The target is a transglycosylase SLT domain-containing protein from Desulfobacterales.

Target sequence: MPFYYPQFKDLISQTLKSMELYSESAVNLLLGTAAQESGFGTYIRQIRGPARGVFQCEPATELDIWDNYLRYKLELADRILRVTGVKHPSATHLETHLDYQIALCRVHYLRVKASLPAADDIPGLAAYWKRHYNTALGAGTVDQFIDNYRKYCTTP

Starting nanobody, numbered sequentially along the chain: QVQLVESGGGLVQAGGSLRLSCAASGFTSDRSLFHWYRQAPGKEREWVAAIRSARGITHYADSVKGRFTISRDNAKNTVYLQMNSLKPEDTAVYYCNVEVIDESGDAEEYWGQGTQVTVSS

Here is the predicted structure of the unmutated complex.
Amino acid sequence: MPFYYPQFKDLISQTLKSMELYSESAVNLLLGTAAQESGFGTYIRQIRGPARGVFQCEPATELDIWDNYLRYKLELADRILRVTGVKHPSATHLETHLDYQIALCRVHYLRVKASLPAADDIPGLAAYWKRHYNTALGAGTVDQFIDNYRKYCTTP
Amino acid sequence: QVQLVESGGGLVQAGGSLRLSCAASGFTSDRSLFHWYRQAPGKEREWVAAIRSARGITHYADSVKGRFTISRDNAKNTVYLQMNSLKPEDTAVYYCNVEVIDESGDAEEYWGQGTQVTVSS
């Protein structure tokens, strides 16, 4: 069953505010990412691959974020642990701790130097996701992201 | 076959020091996260410290911060736990644990058999 949009939006917003990484663009990007990657929380594990959680973050990506980005950002690293309530980084949290999944998805995009598109620019958010999250070898398309965003990110 | 062998445990008086080693074998990925856990008699296993790859940052449980130091020698595929200012409440079996990212990109978890640390008052 997919998430109830207003509650999931509130959770993303609260988590990003606690990380001091909030913007309406970031919230909508993460909402669309969850819509596209997991059918808005319908899946928490990739059926034929290693991706985990509602944003389908791979264990390899989680490792890279900590080893090659957060090790130079110790204040942000500590804030993530406090905000999410996890004691230490682990790929197991990618399935069991929704706040951790939100935090890592946001950091994954934070590593991208390109500015986020406007919050209401859904095609721009889709292109941003395709270029920087799904990448060239990923199966998802910009049109799928847009369709899934409009399907899930609405009031019932 | 992944194996983790802990060593360096023993009996020590309160205030003393021990250095635990965890020798790992059976995997070739340099993409790994090592943990130390401990389990005292009659208690649940608790996490102690973590070190991600050779360039990764370290993490510590509040109960050991400032006293324990985790380190890693990637050439030897070995992780160490330097335990200083030991207290009787540190008495436990200490377990090495590793999360390894395999060729498919999935993370697998492995445990050692443990080494006993006993801190006398």

All structures here are predicted, and every binding outcome is computed from them rather than measured.

The first round mutates the nanobody's Ile57 to Trp and Glu99 to Tyr, and predicted affinity decreases sharply. In the starting design, Ile57 in CDR2 rests against the target's Trp66 and Arg71, while Glu99 in CDR3 hydrogen-bonds to Ser90 and the backbone of Ala91. The variant has no reliably modelled position on the target. Crowding or lost hydrogen bonds could be responsible, and the starting design is kept.

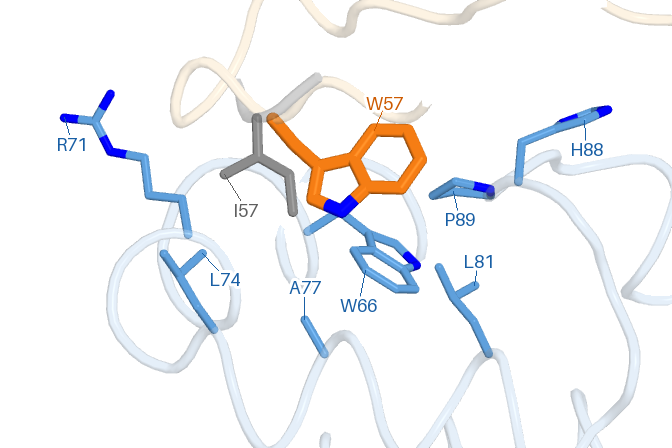
Ile57 to Trp, laid onto the earlier pose near target Trp66, Arg71 and Leu74, with the old side chain gray, the new one orange and target residues blue. In every panel, a dashed line is a polar contact in that particular model; the description keeps to bonds found in a majority of the models.

Round two pairs His35 to Tyr with Glu99 to Gln, for a large predicted loss. His35 in CDR1 lies against His88 in a target loop, and the binding mode becomes uncertain after the mutations. Tyrosine needs more room, and glutamine keeps glutamate's shape without its charge, but the two effects cannot be separated.

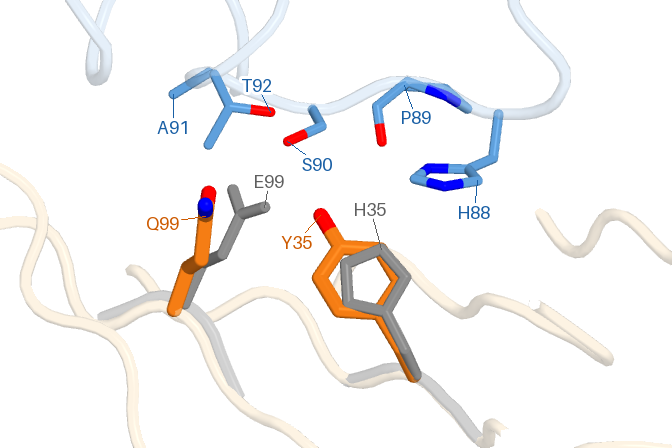
His35 to Tyr and Glu99 to Gln, laid onto the earlier pose beside target His88, Ser90 and Ala91.

With Arg55 to His and Ile101 to Phe, round three is expected to give a much weaker binder. Arg55 in CDR2 lies along the target's Arg71 and forms a backbone hydrogen bond with it. Ile101 in CDR3 covers a nonpolar helical patch of Pro59, Ala60 and Leu63. A rigid ring may fit that patch poorly, though no dependable complex is available to show it.

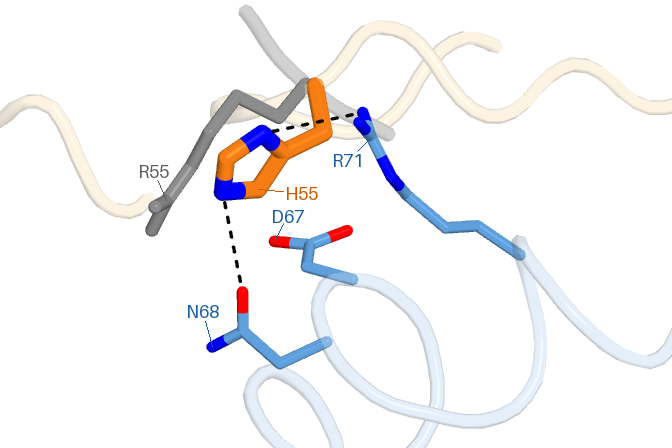
Arg55 to His, with target Asp67, Asn68 and Arg71.

Round four makes a single mutation, His35 to Thr, which is predicted to be strongly deleterious and leaves the placement unresolved. Threonine is probably too short to replace the ring's contact with the target's His88. Since the larger tyrosine also appears in a losing variant, the site may favor histidine's particular size and polarity.

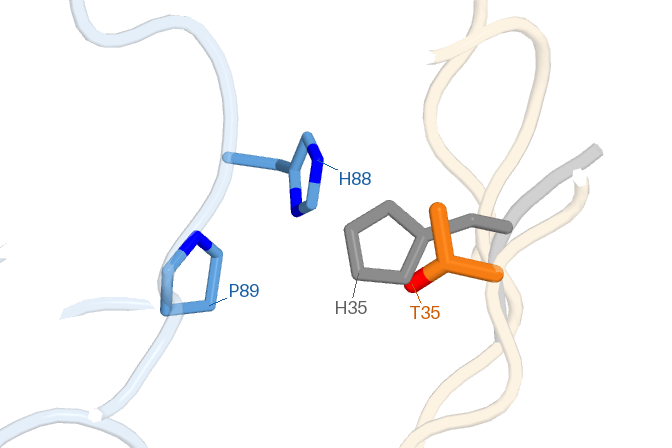
His35 to Thr, with target His88 and Pro89.

In round five, Ile101 to Arg and Ala107 to Asp bring a steep fall in predicted affinity. Both CDR3 residues originally touch the target's Pro59, and Ala107 also makes a backbone hydrogen bond with the target's Arg52. No credible arrangement emerges, plausibly because charged groups give up water at a cost that a nonpolar surface cannot repay.

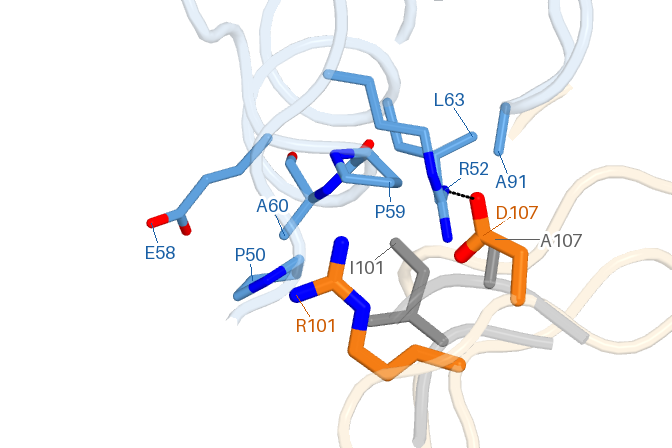
Ile101 to Arg and Ala107 to Asp, with target Arg52, Pro59, Ala60 and Leu63.

Gly56 to Tyr and Ile101 to Lys, in round six, produce a large predicted loss. Gly56 in CDR2 only grazes the target's Asp67 and Arg71, but glycine permits backbone shapes that tyrosine resists. Lysine again brings charge to the site facing Pro59 and Leu63. Either could explain why the model cannot settle on a complex.

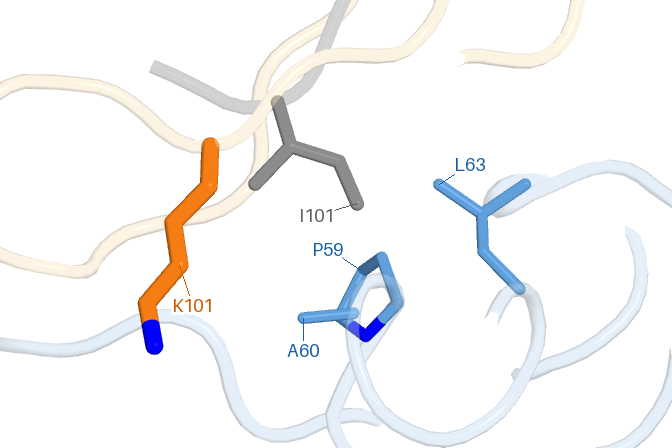
Ile101 to Lys, with target Pro59, Ala60 and Leu63.

Round seven combines His59 to Ile with Ser104 to Trp and is predicted to be neutral. Position 59 in CDR2 trades contact with the target's Trp66 for Leu81 and keeps Pro89. Trp104 in CDR3 merely brushes Pro50, as serine does, so its bulk adds little contact. A new hydrogen bond from the nanobody's Tyr37 to the target's His88 brings no net advantage, and the starting design remains the best design so far.

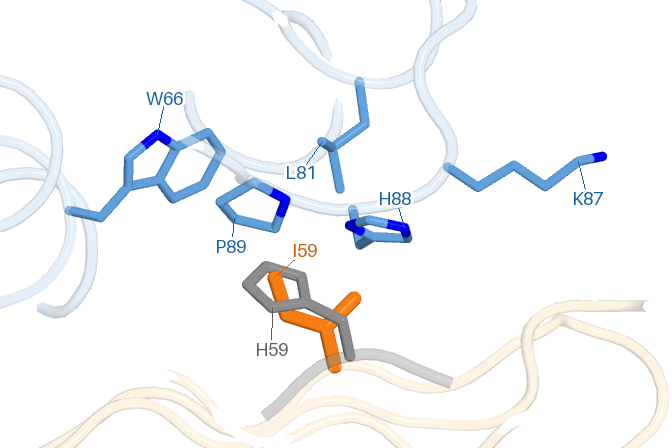
His59 to Ile, with target Trp66, Leu81 and Pro89.

Round eight mutates the nanobody's Arg52 to Leu and Ile57 to Phe, both in CDR2, and predicted affinity increases. Leu52 gives up salt bridges to the target's Glu62 and Asp67 but still nestles against Leu63, Trp66 and Pro89. Phe57 keeps Trp66 and Arg71 and extends to Leu74. Nonpolar coverage of this helical surface seems to outweigh the lost charge pairs, although neither mutation is tested alone. This becomes the best design so far.

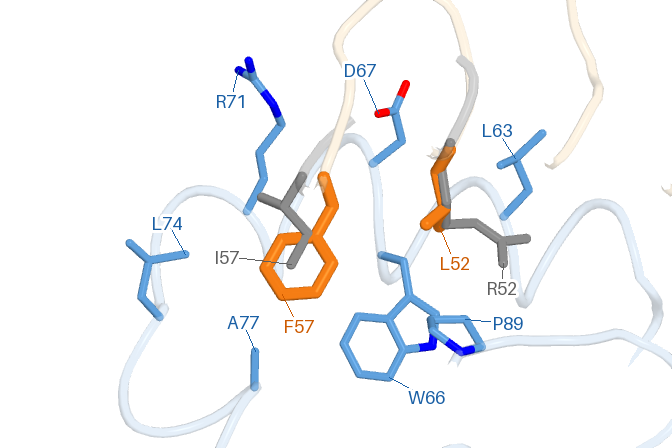
Arg52 to Leu and Ile57 to Phe, with target Leu63, Trp66, Arg71, Leu74 and Pro89.

Leu33 to Tyr and Leu52 to Tyr, in round nine, are together predicted to be deleterious. Leu33 in CDR1 bridges the target's Leu63 and Pro89. Tyr33 loses Pro89, reaches Glu62 and Ser90, and hydrogen-bonds to the Leu63 backbone. Tyr52 adds contact with Asp67, while the nanobody's Arg55 loses a hydrogen bond to Tyr72. Despite the new contacts, two polar-tipped rings may fit this space less well than two leucines, which are retained.

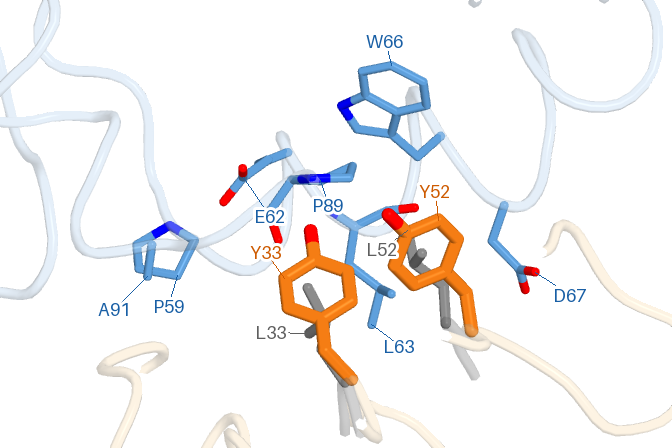
Leu33 to Tyr and Leu52 to Tyr, with target Glu62, Leu63, Trp66 and Pro89.

Round ten introduces Gly56 to Tyr with Ile101 to Tyr, and the variant is expected to be a far weaker binder, with no trustworthy placement. Aromatic and charged replacements for Ile101 have now both accompanied large predicted losses. This suggests that the target's Pro59, Ala60 and Leu63 prefer a compact aliphatic partner, though a second mutation is present each time.

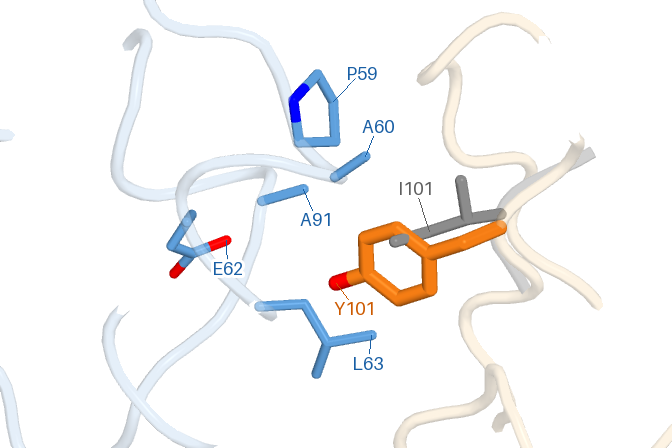
Ile101 to Tyr, with target Pro59, Ala60 and Leu63.

In round eleven, Ser32 to Glu and Gly105 to Val cause predicted affinity to drop steeply. Ser32 in CDR1 only skims the target's Leu63, and Gly105 in CDR3 lightly touches Pro50, Pro59 and Ala60. Such slight contacts do not explain why the modelled complex becomes unreliable, but valine may disturb a loop shape that depends on glycine.

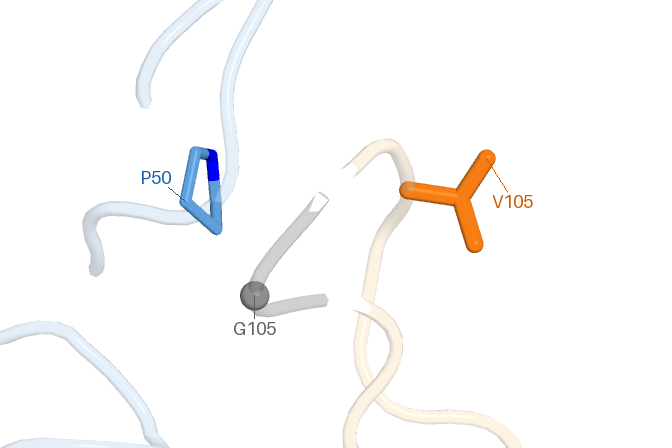
Gly105 to Val, laid onto the earlier pose near target Pro50.

Round twelve brings Leu33 to Ile and Ala54 to Lys, for a predicted gain. Ile33 keeps the target's Leu63 and Pro89, and Lys54 in CDR2 is as marginal to Asp67 as alanine is, so the direct contacts explain little. Elsewhere, Phe57 gains a backbone hydrogen bond with Asp67, His59 meets His88, and Asp106 loses contact with Pro50. The nanobody's Arg55 also no longer holds its charge close to the target's Arg71, which may relieve repulsion. Both mutations are carried forward.

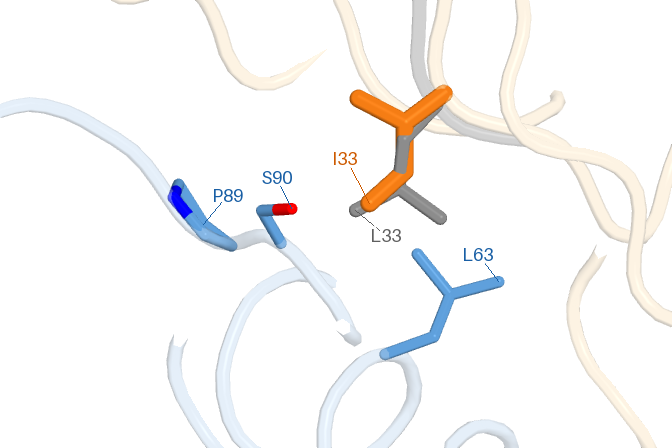
Leu33 to Ile, with target Leu63, Pro89 and Ser90.

Ala50 to Leu and Ala107 to Asp, in round thirteen, are predicted to be strongly deleterious, leaving no well-defined complex. Ala50 in CDR2 just reaches the target's His88, where leucine may lack room. Asp107 appears in a losing pair for the second time, suggesting that the target's nearby Arg52 does not compensate for placing a charge against Pro59.

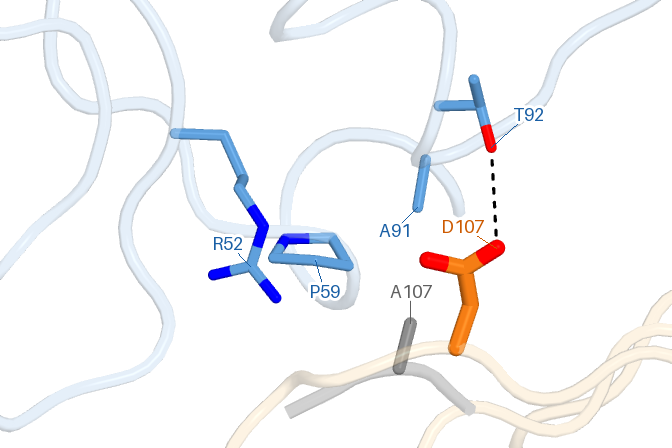
Ala107 to Asp, with target Arg52, Pro59 and Ala91.

Round fourteen tests Leu52 to Asn alone, and predicted affinity decreases. Asparagine keeps the target's Leu63 and hydrogen-bonds to Asp67, as the neighboring Ser53 now does, but it loses Trp66 and Pro89. Phe57 also loses its backbone hydrogen bond, and Arg55's charge again approaches Arg71. Because the two side chains are similar in size, the result suggests that nonpolar packing matters more here than an added hydrogen bond. Leu52 stays.

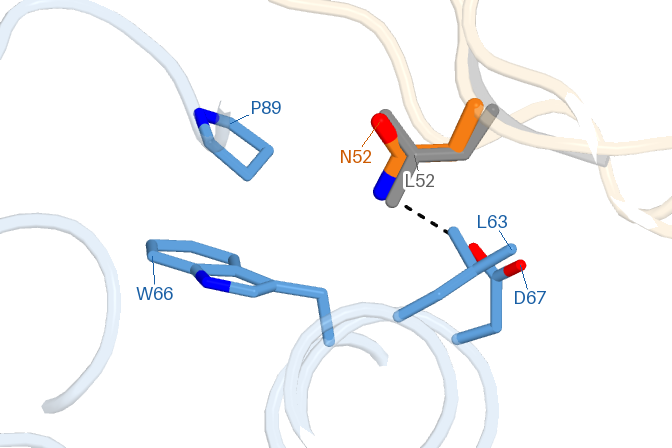
Leu52 to Asn, with target Leu63, Trp66, Asp67 and Pro89.

With Arg55 to Ser alone, round fifteen is expected to give a stronger binder. Arginine spreads across the target's Asp67, Asn68 and Arg71, hydrogen-bonding to the last two. Serine instead bonds to Asp67 through both side chain and backbone, and still touches Arg71. Lys54 now meets Asp67 and hydrogen-bonds to Asn68, and the backbone of Gly105 bonds to that of Ala60, although Phe57 and Ala107 each lose a backbone hydrogen bond. A small, uncharged residue apparently lets CDR2 settle better on the helix. This is now the best design so far.

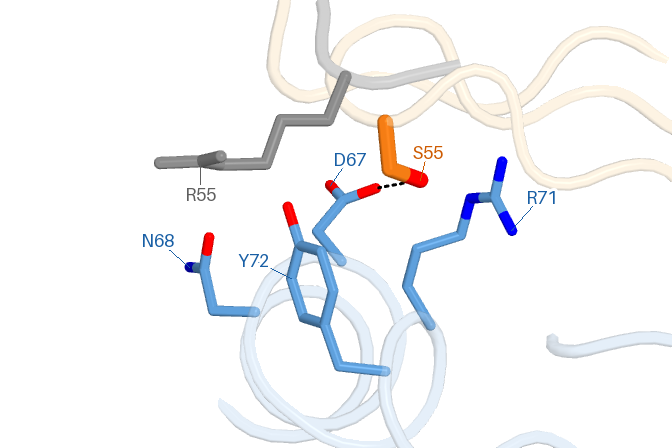
Arg55 to Ser, with target Asp67, Asn68 and Arg71.

Round sixteen combines Ser55 to Arg with Asp106 to Leu, and the result is a predicted loss. Arg55 regains its hydrogen bonds to the target's Asn68 and Arg71, but those from Lys54 to Asn68 and from Gly105 to Ala60 disappear. Leu106 in CDR3 keeps Pro50 and forfeits a salt bridge to the target's Arg52. The reversion alone could account for the decrease, so the value of that bridge remains uncertain. Neither mutation is kept.

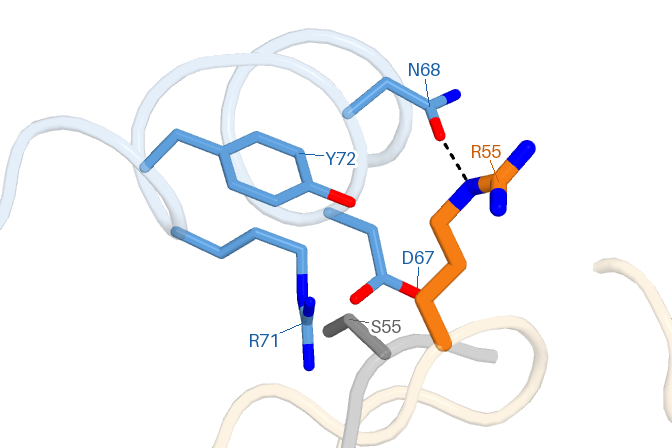
Ser55 to Arg, with target Asp67, Asn68 and Arg71.

The best design overall comes from round fifteen and shows a large predicted gain over the start, with a confidently modelled interface. It carries Leu33 to Ile, Arg52 to Leu, Ala54 to Lys, Arg55 to Ser and Ile57 to Phe.

Final sequence: QVQLVESGGGLVQAGGSLRLSCAASGFTSDRSIFHWYRQAPGKEREWVAAILSKSGFTHYADSVKGRFTISRDNAKNTVYLQMNSLKPEDTAVYYCNVEVIDESGDAEEYWGQGTQVTVSS

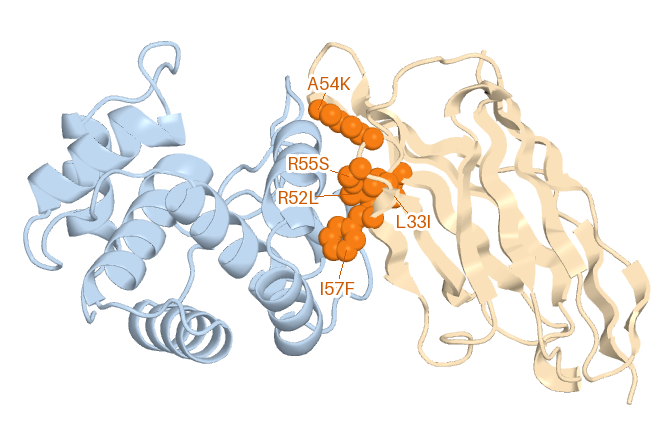
The whole final complex, with the target pale blue, the nanobody pale orange and side chains that differ from the start as orange spheres.

For this target, the predictions favor a nonpolar center with polar contacts around it. The nanobody's Ile33 and Leu52 cover the target's Leu63 and Pro89, with Leu52 also reaching Trp66, while Phe57 extends over Trp66, Arg71, Leu74 and Ala77. At the edge, a small polar residue at 55 pairs with Asp67, and Lys54 reaches Asn68. The target loop from Lys87 to Ser90 is held by His35, framework Trp47, Ala50, His59 and Glu99, among which His35 has the most direct support. In CDR3, Ile101 and Ala107 suit the patch around Pro59, and Asp106 faces the target's Arg52.

The predictions argue most clearly against threonine at 35, asparagine at 52 and arginine at 55. Paired mutations give more tentative warnings against rings or charges at 101, aspartate at 107, tyrosines at 33 and 52, replacing Glu99, and enlarging Ala50, Gly56 or Gly105.